Mutating an antibody Fv against a FeoA-like protein

This site on the ferrous iron transporter FeoA-like domain-containing protein from Burkholderiales posed a mixed chemical problem. A loop rich in glycine and proline offered little besides backbone to grip, while arginines and acidic residues lay close together, so a charge that suited one neighbour could repel another.

Target sequence: MLLNDLPDGAHATVTRVVSSSKEVDAVSLRRLAELGFIPGEPVQLLRRGPGGREPLAVLIGDTMFGLRLLEAQCVEVSVEARAA

Starting Fv: VH: QVQLVQSGAEVKKPGASVKVSCKASGYGALSQAIHWVRQAPGQGLEWMGWIIIINGTKNYAQKVQGRVTMTADTSTSTAYMDLRSLRSDDTAVYYCARGEDKEGLPVWGQGTTVTVSS VL: DIVMTQTPLSLSVTPGQPASISCKSSQSLVDEFGDEALYWYLQKPGQPPQLLIYEASNRFSGVPDRFSGSGSGTDFTLKISRVEAEDVGIYYCMQLAQEPSTFGQGTKVEIK

Folding the sequences together gives this model.
Amino acid sequence: MLLNDLPDGAHATVTRVVSSSKEVDAVSLRRLAELGFIPGEPVQLLRRGPGGREPLAVLIGDTMFGLRLLEAQCVEVSVEARAA
Amino acid sequence: QVQLVQSGAEVKKPGASVKVSCKASGYGALSQAIHWVRQAPGQGLEWMGWIIIINGTKNYAQKVQGRVTMTADTSTSTAYMDLRSLRSDDTAVYYCARGEDKEGLPVWGQGTTVTVSS
Amino acid sequence: DIVMTQTPLSLSVTPGQPASISCKSSQSLVDEFGDEALYWYLQKPGQPPQLLIYEASNRFSGVPDRFSGSGSGTDFTLKISRVEAEDVGIYYCMQLAQEPSTFGQGTKVEIK
């Protein structure tokens, strides 16, 4: 599933970052990886902007970022059924 | 090509409730917010809130928050707006509209006329 | 809530002449990405609103180039360079910078 498909408040784990649109270039994908969006990284979708649109407030590591929708659509995640 | 198809007109008495449906089709239909906007006869447009079909995330306008419930059915790609304790001033055309990141509300349903009369 | 004020509320225009509609917001409509969350709609009689302009100045797909939007911050303008019979209806500005989303009162455009 994609990061932007999570309900508000949901926790997940990044599985990979891939282009979802011709509008997202390699520089943008590299920036996501540099921000910590890498396989295995825990992530939380905190909330959405006005109208359910961007920015998507996302917590990765200890840092909150406001992502554009096109950026969030590039982040694949998995939802764990239970914590270890 | 995104399309929104709404349920048919309703006539209700004060105190009743109404549930309007909005079936969404096309790319991204489940993942984008479906907004609800109403228009009383001869009046302007009033935003009521939004819901995302795939996960049920929603937010209501403060003025209707105690009387409205927005739900979704992922399997049918349908959003619902249920308005309770109807009053005559709830008489309006109720629109659903698909939210888009840059384009705002580019796609609207055909509207559902709800008439509340004694 | 952000109040959206349109002027004029009514316009009667000779075909082929220009029209201009003002929309003023009580607060800035610039989002955190620097874009204007301001939209213009035309509602023809008996129809849902149809998008004309998004982010203050961008024409939506299929909208004729006689429509243009301008402005920033709190002051916005929709212009029709030459009004045609099909342009009759009520024009609304809308903001999505804050919830609740709000609309202007509408401007009715008629042909005289």

Numbering is sequential along each chain, not by an antibody scheme. Binder residues are marked heavy or light, and all others belong to the target. Every structure and outcome here came from a model, with no experimental test. Each step was compared with the reference, the best design up to that point.

Step 1 put asparagine in place of heavy Trp50, lysine in place of heavy Asp101 and tryptophan in place of light Ala37. Predicted binding was far weaker. Heavy Trp50 had lain against target Gly51 and Gly52, and heavy Asp101 had hydrogen-bonded to Arg53 and the Glu54 backbone. The variant could not be placed reliably, so lost ring packing and crowding near Arg53 were only possible causes.

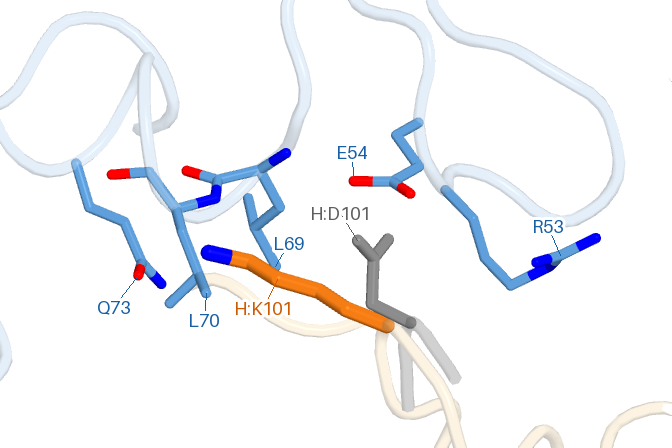
Lysine (orange) in place of heavy Asp101 (gray), overlaid on the reference pose near target Arg53, Glu54 and Leu69 (blue). Dashes in these pictures mark polar contacts in a single prediction; the text follows the consensus of the predictions, so the two can differ.

Step 2 tried isoleucine in place of heavy Ser31, threonine in place of heavy Ile54 and arginine in place of light Glu32. The set was predicted to be severely damaging. Both heavy residues had contacted target Asp5, the serine through a hydrogen bond, while light Glu32 had rested on Pro55. No dependable complex emerged to show which change mattered.

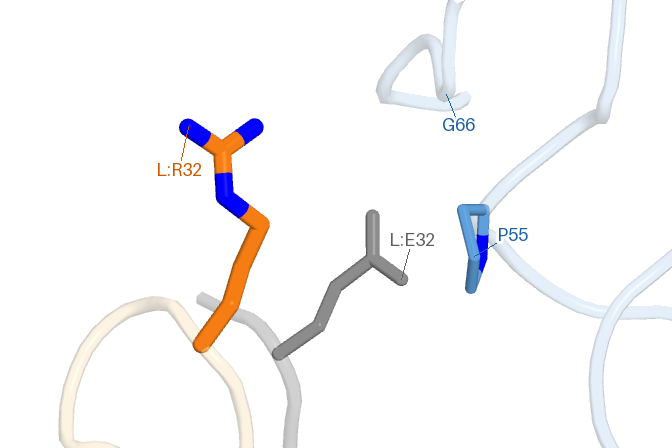
Arginine in place of light Glu32, overlaid on the reference pose near target Pro55 and Gly66.

Step 3 introduced histidine in place of heavy Asn55 and leucine in place of heavy Gly99. The pair was predicted to be tolerated, without gain, and was not kept. Histidine still touched Leu6 and Pro7 but lost asparagine's hydrogen bonds to the Asp5 and Leu6 backbone, and heavy Ser31 released Asp5. Leucine reached Gly52 and Arg53, and light Asp31 gained a salt bridge to Arg53, perhaps offsetting those losses.

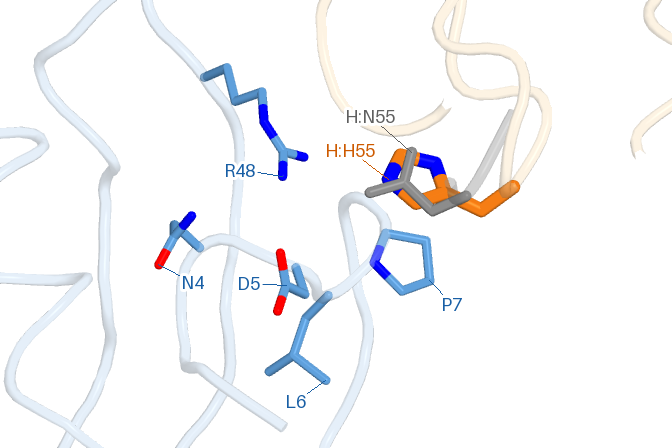
Histidine in place of heavy Asn55, beside target Asp5, Leu6 and Pro7.

In step 4, tyrosine in place of heavy Ser31, threonine in place of heavy Gln32 and aspartate in place of light Leu96 made predicted binding much weaker. The serine had bonded to Asp5, the glutamine had grazed Leu69, and the leucine had held Arg53 through packing and a backbone hydrogen bond. The new arrangement was uncertain, but a carboxylate may have been a poor substitute for nonpolar cover on the arginine.

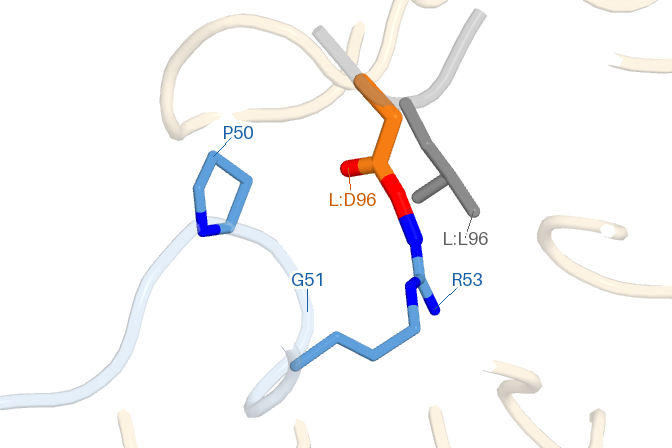
Aspartate in place of light Leu96, with target Pro50, Gly51 and Arg53.

Step 5 used valine in place of heavy Asn55 and histidine in place of heavy Asp101. Predicted binding weakened sharply, and no trustworthy pose remained. The original side chains had both bonded to target backbone, at Asp5 and Leu6 and at Glu54 respectively. Valine's side chain cannot make such bonds, and histidine may have been too bulky.

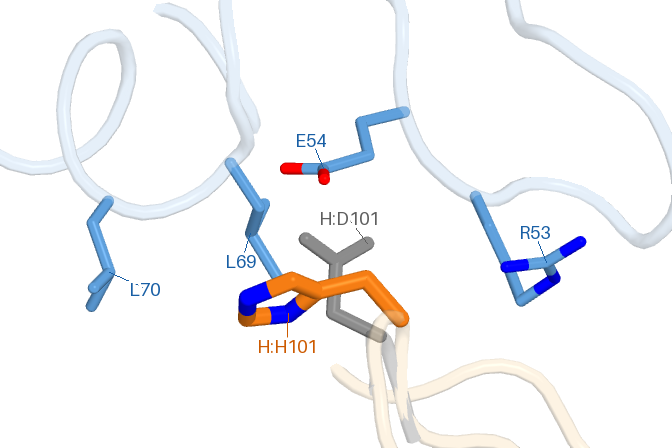
Histidine in place of heavy Asp101, overlaid on the reference pose near target Arg53, Glu54 and Leu69.

Step 6 combined proline in place of heavy Ala33, histidine in place of heavy Asn55 and asparagine in place of heavy Asp101. Predicted binding was stronger, and this became the reference. Alanine had only brushed Gly51, whereas proline sat against Gly52. Heavy Asn101 kept aspartate's contacts and exchanged a like-charge approach to Glu54 for a hydrogen bond, which an amide can donate. The light Phe33 backbone gained a bond to Arg68, although heavy His55 touched only Pro7 and heavy Ser31 lost its bond to Asp5. No single mutation could be credited.

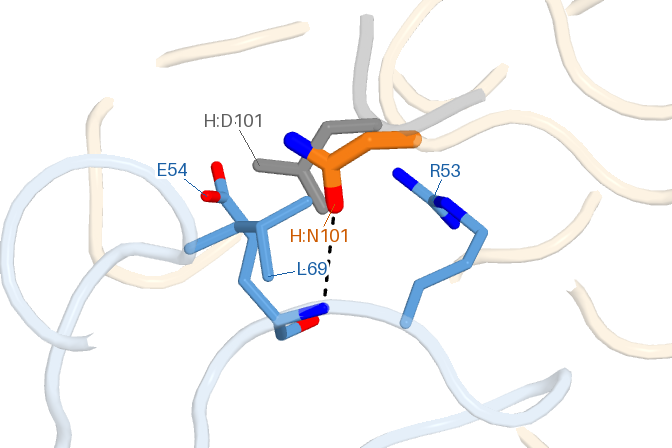
Asparagine in place of heavy Asp101, with target Arg53, Glu54 and Leu69.

Step 7 put aspartate in place of heavy Thr57, arginine in place of light Asp35 and tyrosine in place of light Glu99. Together they were predicted to be highly damaging. The old residues had bonded to the Asp8 backbone, paired with Arg68 and bonded to the Gly51 backbone, respectively. The variant's geometry was unresolved, but like charges facing Asp8 and Arg68 were plausible liabilities.

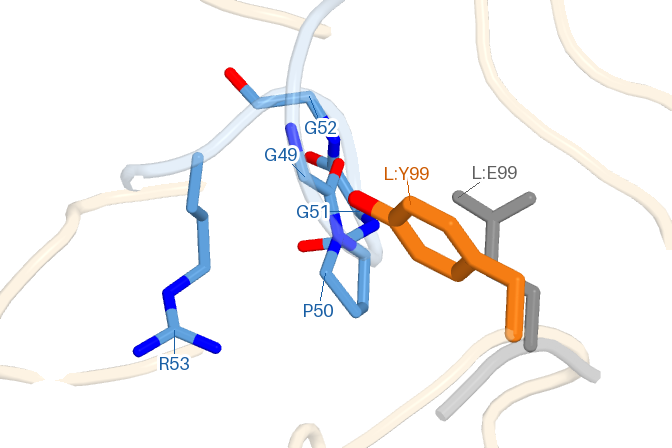
Tyrosine in place of light Glu99, overlaid on the reference pose near target Pro50 and Gly51.

Step 8 tried leucine in place of heavy Gly99 and aspartate in place of heavy Glu100. The pair was predicted to be advantageous and was carried forward. Leucine lay against Arg53 where glycine had made no lasting contact, while aspartate gave up glutamate's faint touch on that residue. Light Asp31 and light Glu55 both gained salt bridges to Arg53, though the light Leu96 backbone lost its bond to it. Enclosing the arginine with hydrocarbon and carboxylates probably outweighed that loss.

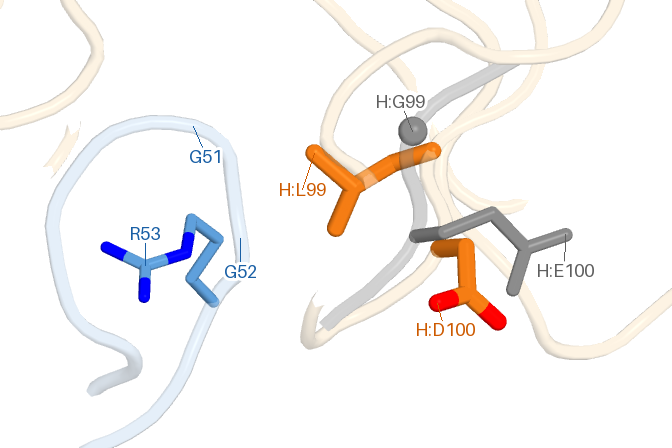
Leucine in place of heavy Gly99 and aspartate in place of heavy Glu100, near target Gly52 and Arg53.

With valine in place of heavy Thr57, valine in place of light Leu96 and alanine in place of light Glu99, step 9 gave far weaker predicted binding. It removed the groups that had bonded to the Asp8 and Gly51 backbone and shortened a side chain covering Arg53. Those losses offered a likely explanation, though there was no reliable structure to check.

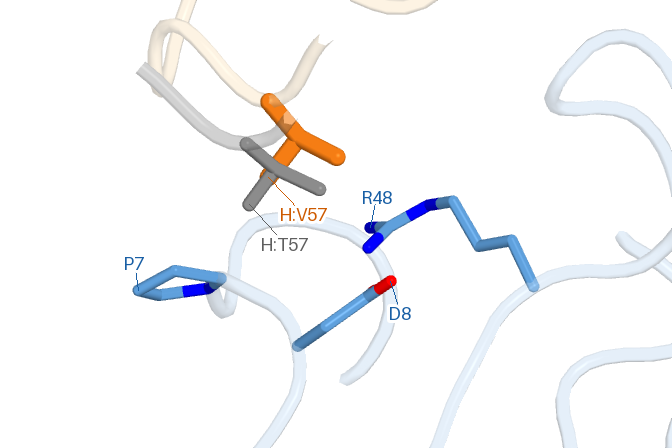
Valine in place of heavy Thr57, with target Pro7, Asp8 and Arg48.

Step 10 introduced aspartate in place of heavy Asn101, methionine in place of light Leu96 and aspartate in place of light Glu99. Predicted binding was weaker. Heavy Asp101 formed a salt bridge with Arg53 but lost the hydrogen bonds to Glu54 and brought a like charge near it. Methionine contacted Gly51 instead of Arg53, light Asp31 lost its salt bridge, and heavy Lys102 approached the similarly charged Arg68. Light Asp99 preserved glutamate's contacts, suggesting that the cost arose around Arg53 and Glu54.

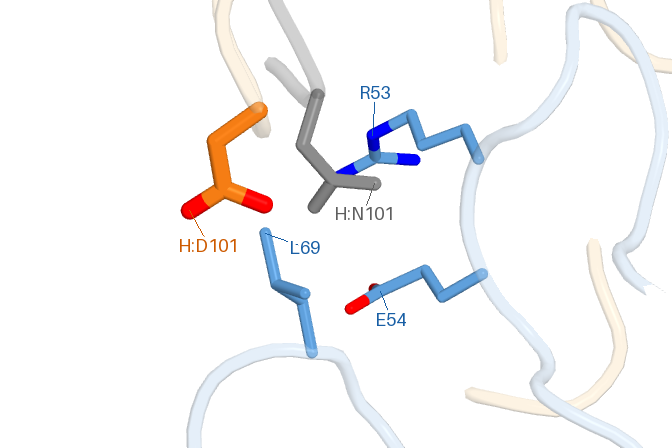
Aspartate in place of heavy Asn101, beside target Arg53, Glu54 and Leu69.

In step 11, histidine in place of heavy Trp50 and aspartate in place of light Leu96 were predicted to be very damaging. The model found no convincing complex. Both mutations put smaller, more polar groups where broad surfaces had covered Gly51, Gly52 and Arg53, which may have left that loop unsupported.

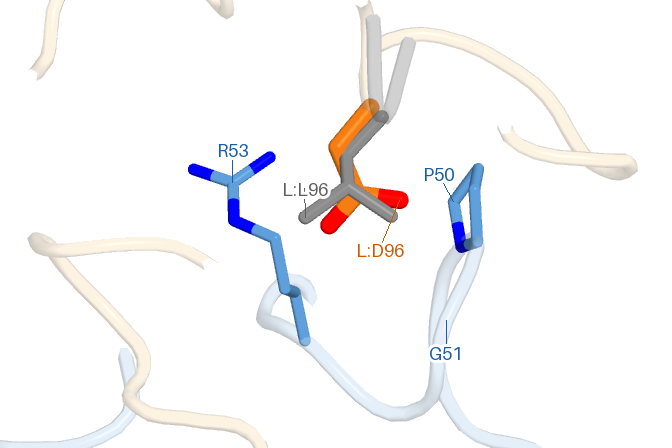
Aspartate in place of light Leu96, overlaid on the reference pose near target Pro50, Gly51 and Arg53.

Step 12 paired asparagine in place of heavy Trp50 with glutamine in place of light Asp35. Predicted binding was much weaker, and the new contacts could not be assigned. The ring over Gly51 and Gly52 and the charge paired with Arg68 were both gone. Any relief of repulsion between light Asp35 and Glu54 apparently fell short of compensating.

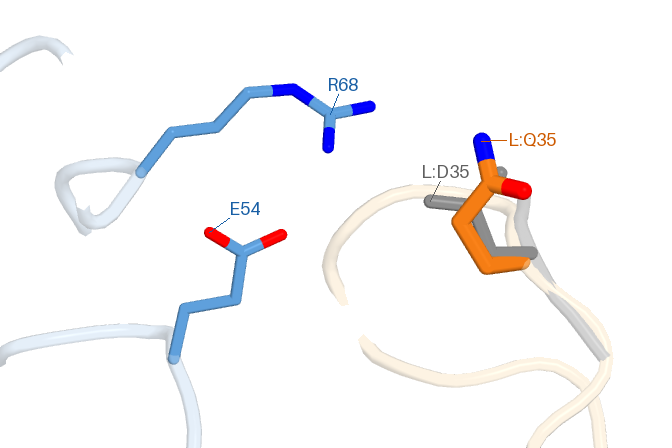
Glutamine in place of light Asp35, overlaid on the reference pose near target Glu54 and Arg68.

Step 13 restored asparagine in place of heavy His55 and aspartate in place of heavy Asn101. Predicted binding was about the same, and the reference stood. Heavy Asn55 recovered its bonds to the Asp5 and Leu6 backbone, while heavy Asp101 again faced Glu54 with a like charge and light Glu55 lost its bridge to Arg53. These effects may have cancelled.

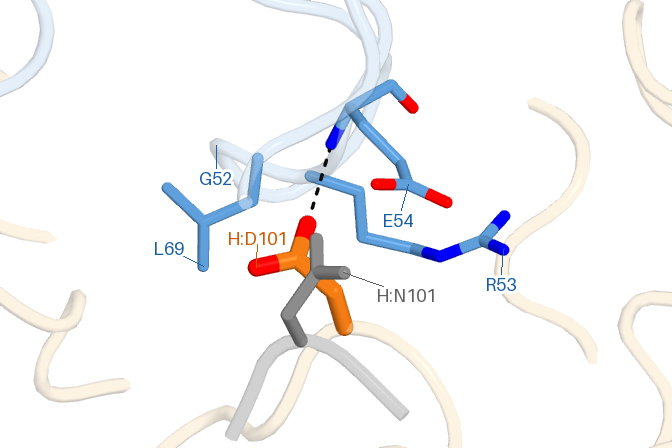
Aspartate in place of heavy Asn101, with target Gly52, Arg53, Glu54 and Leu69.

Step 14 put leucine in place of heavy Ile54, valine in place of light Ala37 and phenylalanine in place of light Tyr39. Predicted binding grew stronger, and all three entered the reference. Valine packed against Arg53, which alanine had scarcely reached, while phenylalanine lost tyrosine's marginal contact there. Leucine grazed Asp5, where isoleucine no longer held steady contact, and heavy His55 gained a bond to the Asp5 backbone. A snugger fit around Arg53 was one plausible contribution.

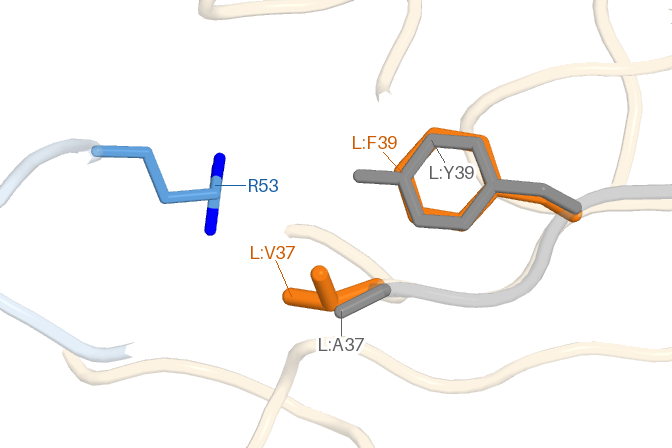
Valine in place of light Ala37 and phenylalanine in place of light Tyr39, near target Arg53.

Step 15 used glutamine in place of heavy Pro33, leucine in place of heavy His55 and arginine in place of heavy Asn101. This was predicted to be strongly damaging, with no credible pose. The replaced residues had supplied packing on Gly52 and hydrogen bonds to Asp5, Arg53 and Glu54. Arginine complemented Glu54 in charge but may have been too long for the space.

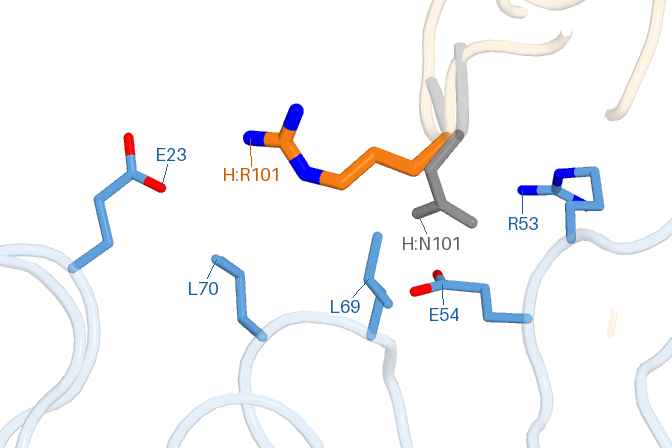
Arginine in place of heavy Asn101, overlaid on the reference pose near target Arg53, Glu54 and Leu69.

Step 16 tried tyrosine in place of heavy Thr57, phenylalanine in place of light Ala97 and glutamine in place of light Glu99. Predicted binding was far weaker. Tyrosine still touched Asp8 but lost threonine's bond to its backbone. Phenylalanine, like alanine, only skimmed Pro50, and glutamine kept the Pro50 and Gly51 contacts. These modest differences did not fully explain so large a drop.

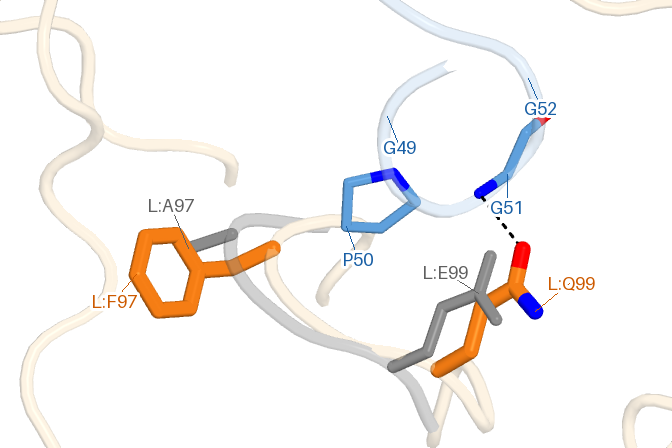
Glutamine in place of light Glu99 and phenylalanine in place of light Ala97, beside target Pro50 and Gly51.

In step 17, phenylalanine in place of heavy His55 and leucine in place of light Phe33 left predicted binding much weaker. Heavy Phe55 lay along Asp5, Leu6 and Pro7 without histidine's hydrogen bond, and heavy Thr57 lost its bond to Asp8. Leucine retained contact with Glu54, Pro55 and Arg68 and added a backbone bond to Arg68. Either the lost polar contacts or the missing light-chain ring could have been responsible.

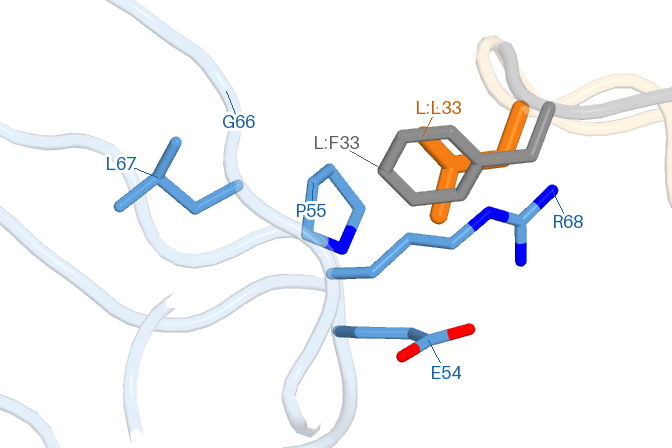
Leucine in place of light Phe33, with target Glu54, Pro55 and Arg68.

Step 18 introduced leucine in place of light Val37 and aspartate in place of light Glu99. The pair was predicted to be tolerated but brought no gain and was not adopted. Leucine still met Arg53, and aspartate still engaged Pro50 and the Gly51 backbone. Heavy His55 lost its bond to Asp5 and light Leu96 its packing on Arg53, at no evident net cost.

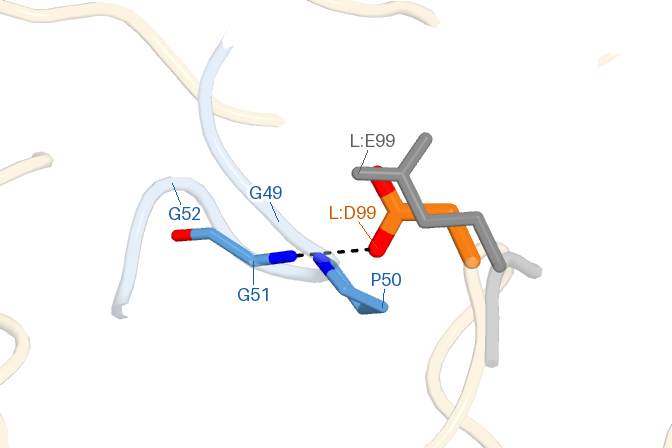
Aspartate in place of light Glu99, beside target Pro50 and Gly51.

The best design was that of step 14, with far stronger predicted binding than the start and a confidently modelled interface. It carried heavy Pro33, Leu54, His55, Leu99, Asp100 and Asn101, with light Val37 and Phe39.

Final Fv: VH: QVQLVQSGAEVKKPGASVKVSCKASGYGALSQPIHWVRQAPGQGLEWMGWIIILHGTKNYAQKVQGRVTMTADTSTSTAYMDLRSLRSDDTAVYYCARLDNKEGLPVWGQGTTVTVSS VL: DIVMTQTPLSLSVTPGQPASISCKSSQSLVDEFGDEVLFWYLQKPGQPPQLLIYEASNRFSGVPDRFSGSGSGTDFTLKISRVEAEDVGIYYCMQLAQEPSTFGQGTKVEIK

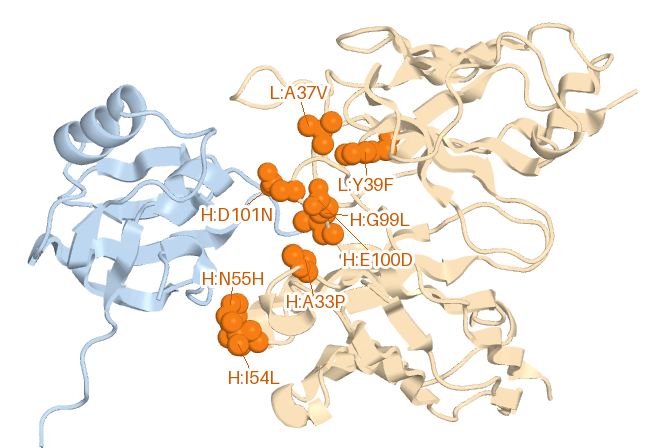
The final complex, with the target pale blue, the binder pale orange and side chains that differ from the start as orange spheres.

Overall, the predictions favored surrounding target Arg53 with aliphatic side chains at heavy 99, light 37 and light 96, and with carboxylates at light 31 and light 55. Against Pro50 to Gly52, they favored keeping heavy Trp50, heavy His35 and heavy Pro33, with an acid at light 99. Light Phe33 and light Asp35 supplied a ring and a countercharge for Arg68. Heavy 101 suited a short polar residue, asparagine or, in some combinations, aspartate. The backbone from Asp5 to Asp8 was best met by hydrogen-bonding side chains: histidine or asparagine at heavy 55 and threonine at heavy 57.

The predictions disfavored small polar replacements for heavy Trp50, bulky or basic residues at heavy 101, nonpolar residues at heavy 55, aspartate at light 96 and loss of the acid at light 35. Because every step combined mutations, each of these preferences remained an inference.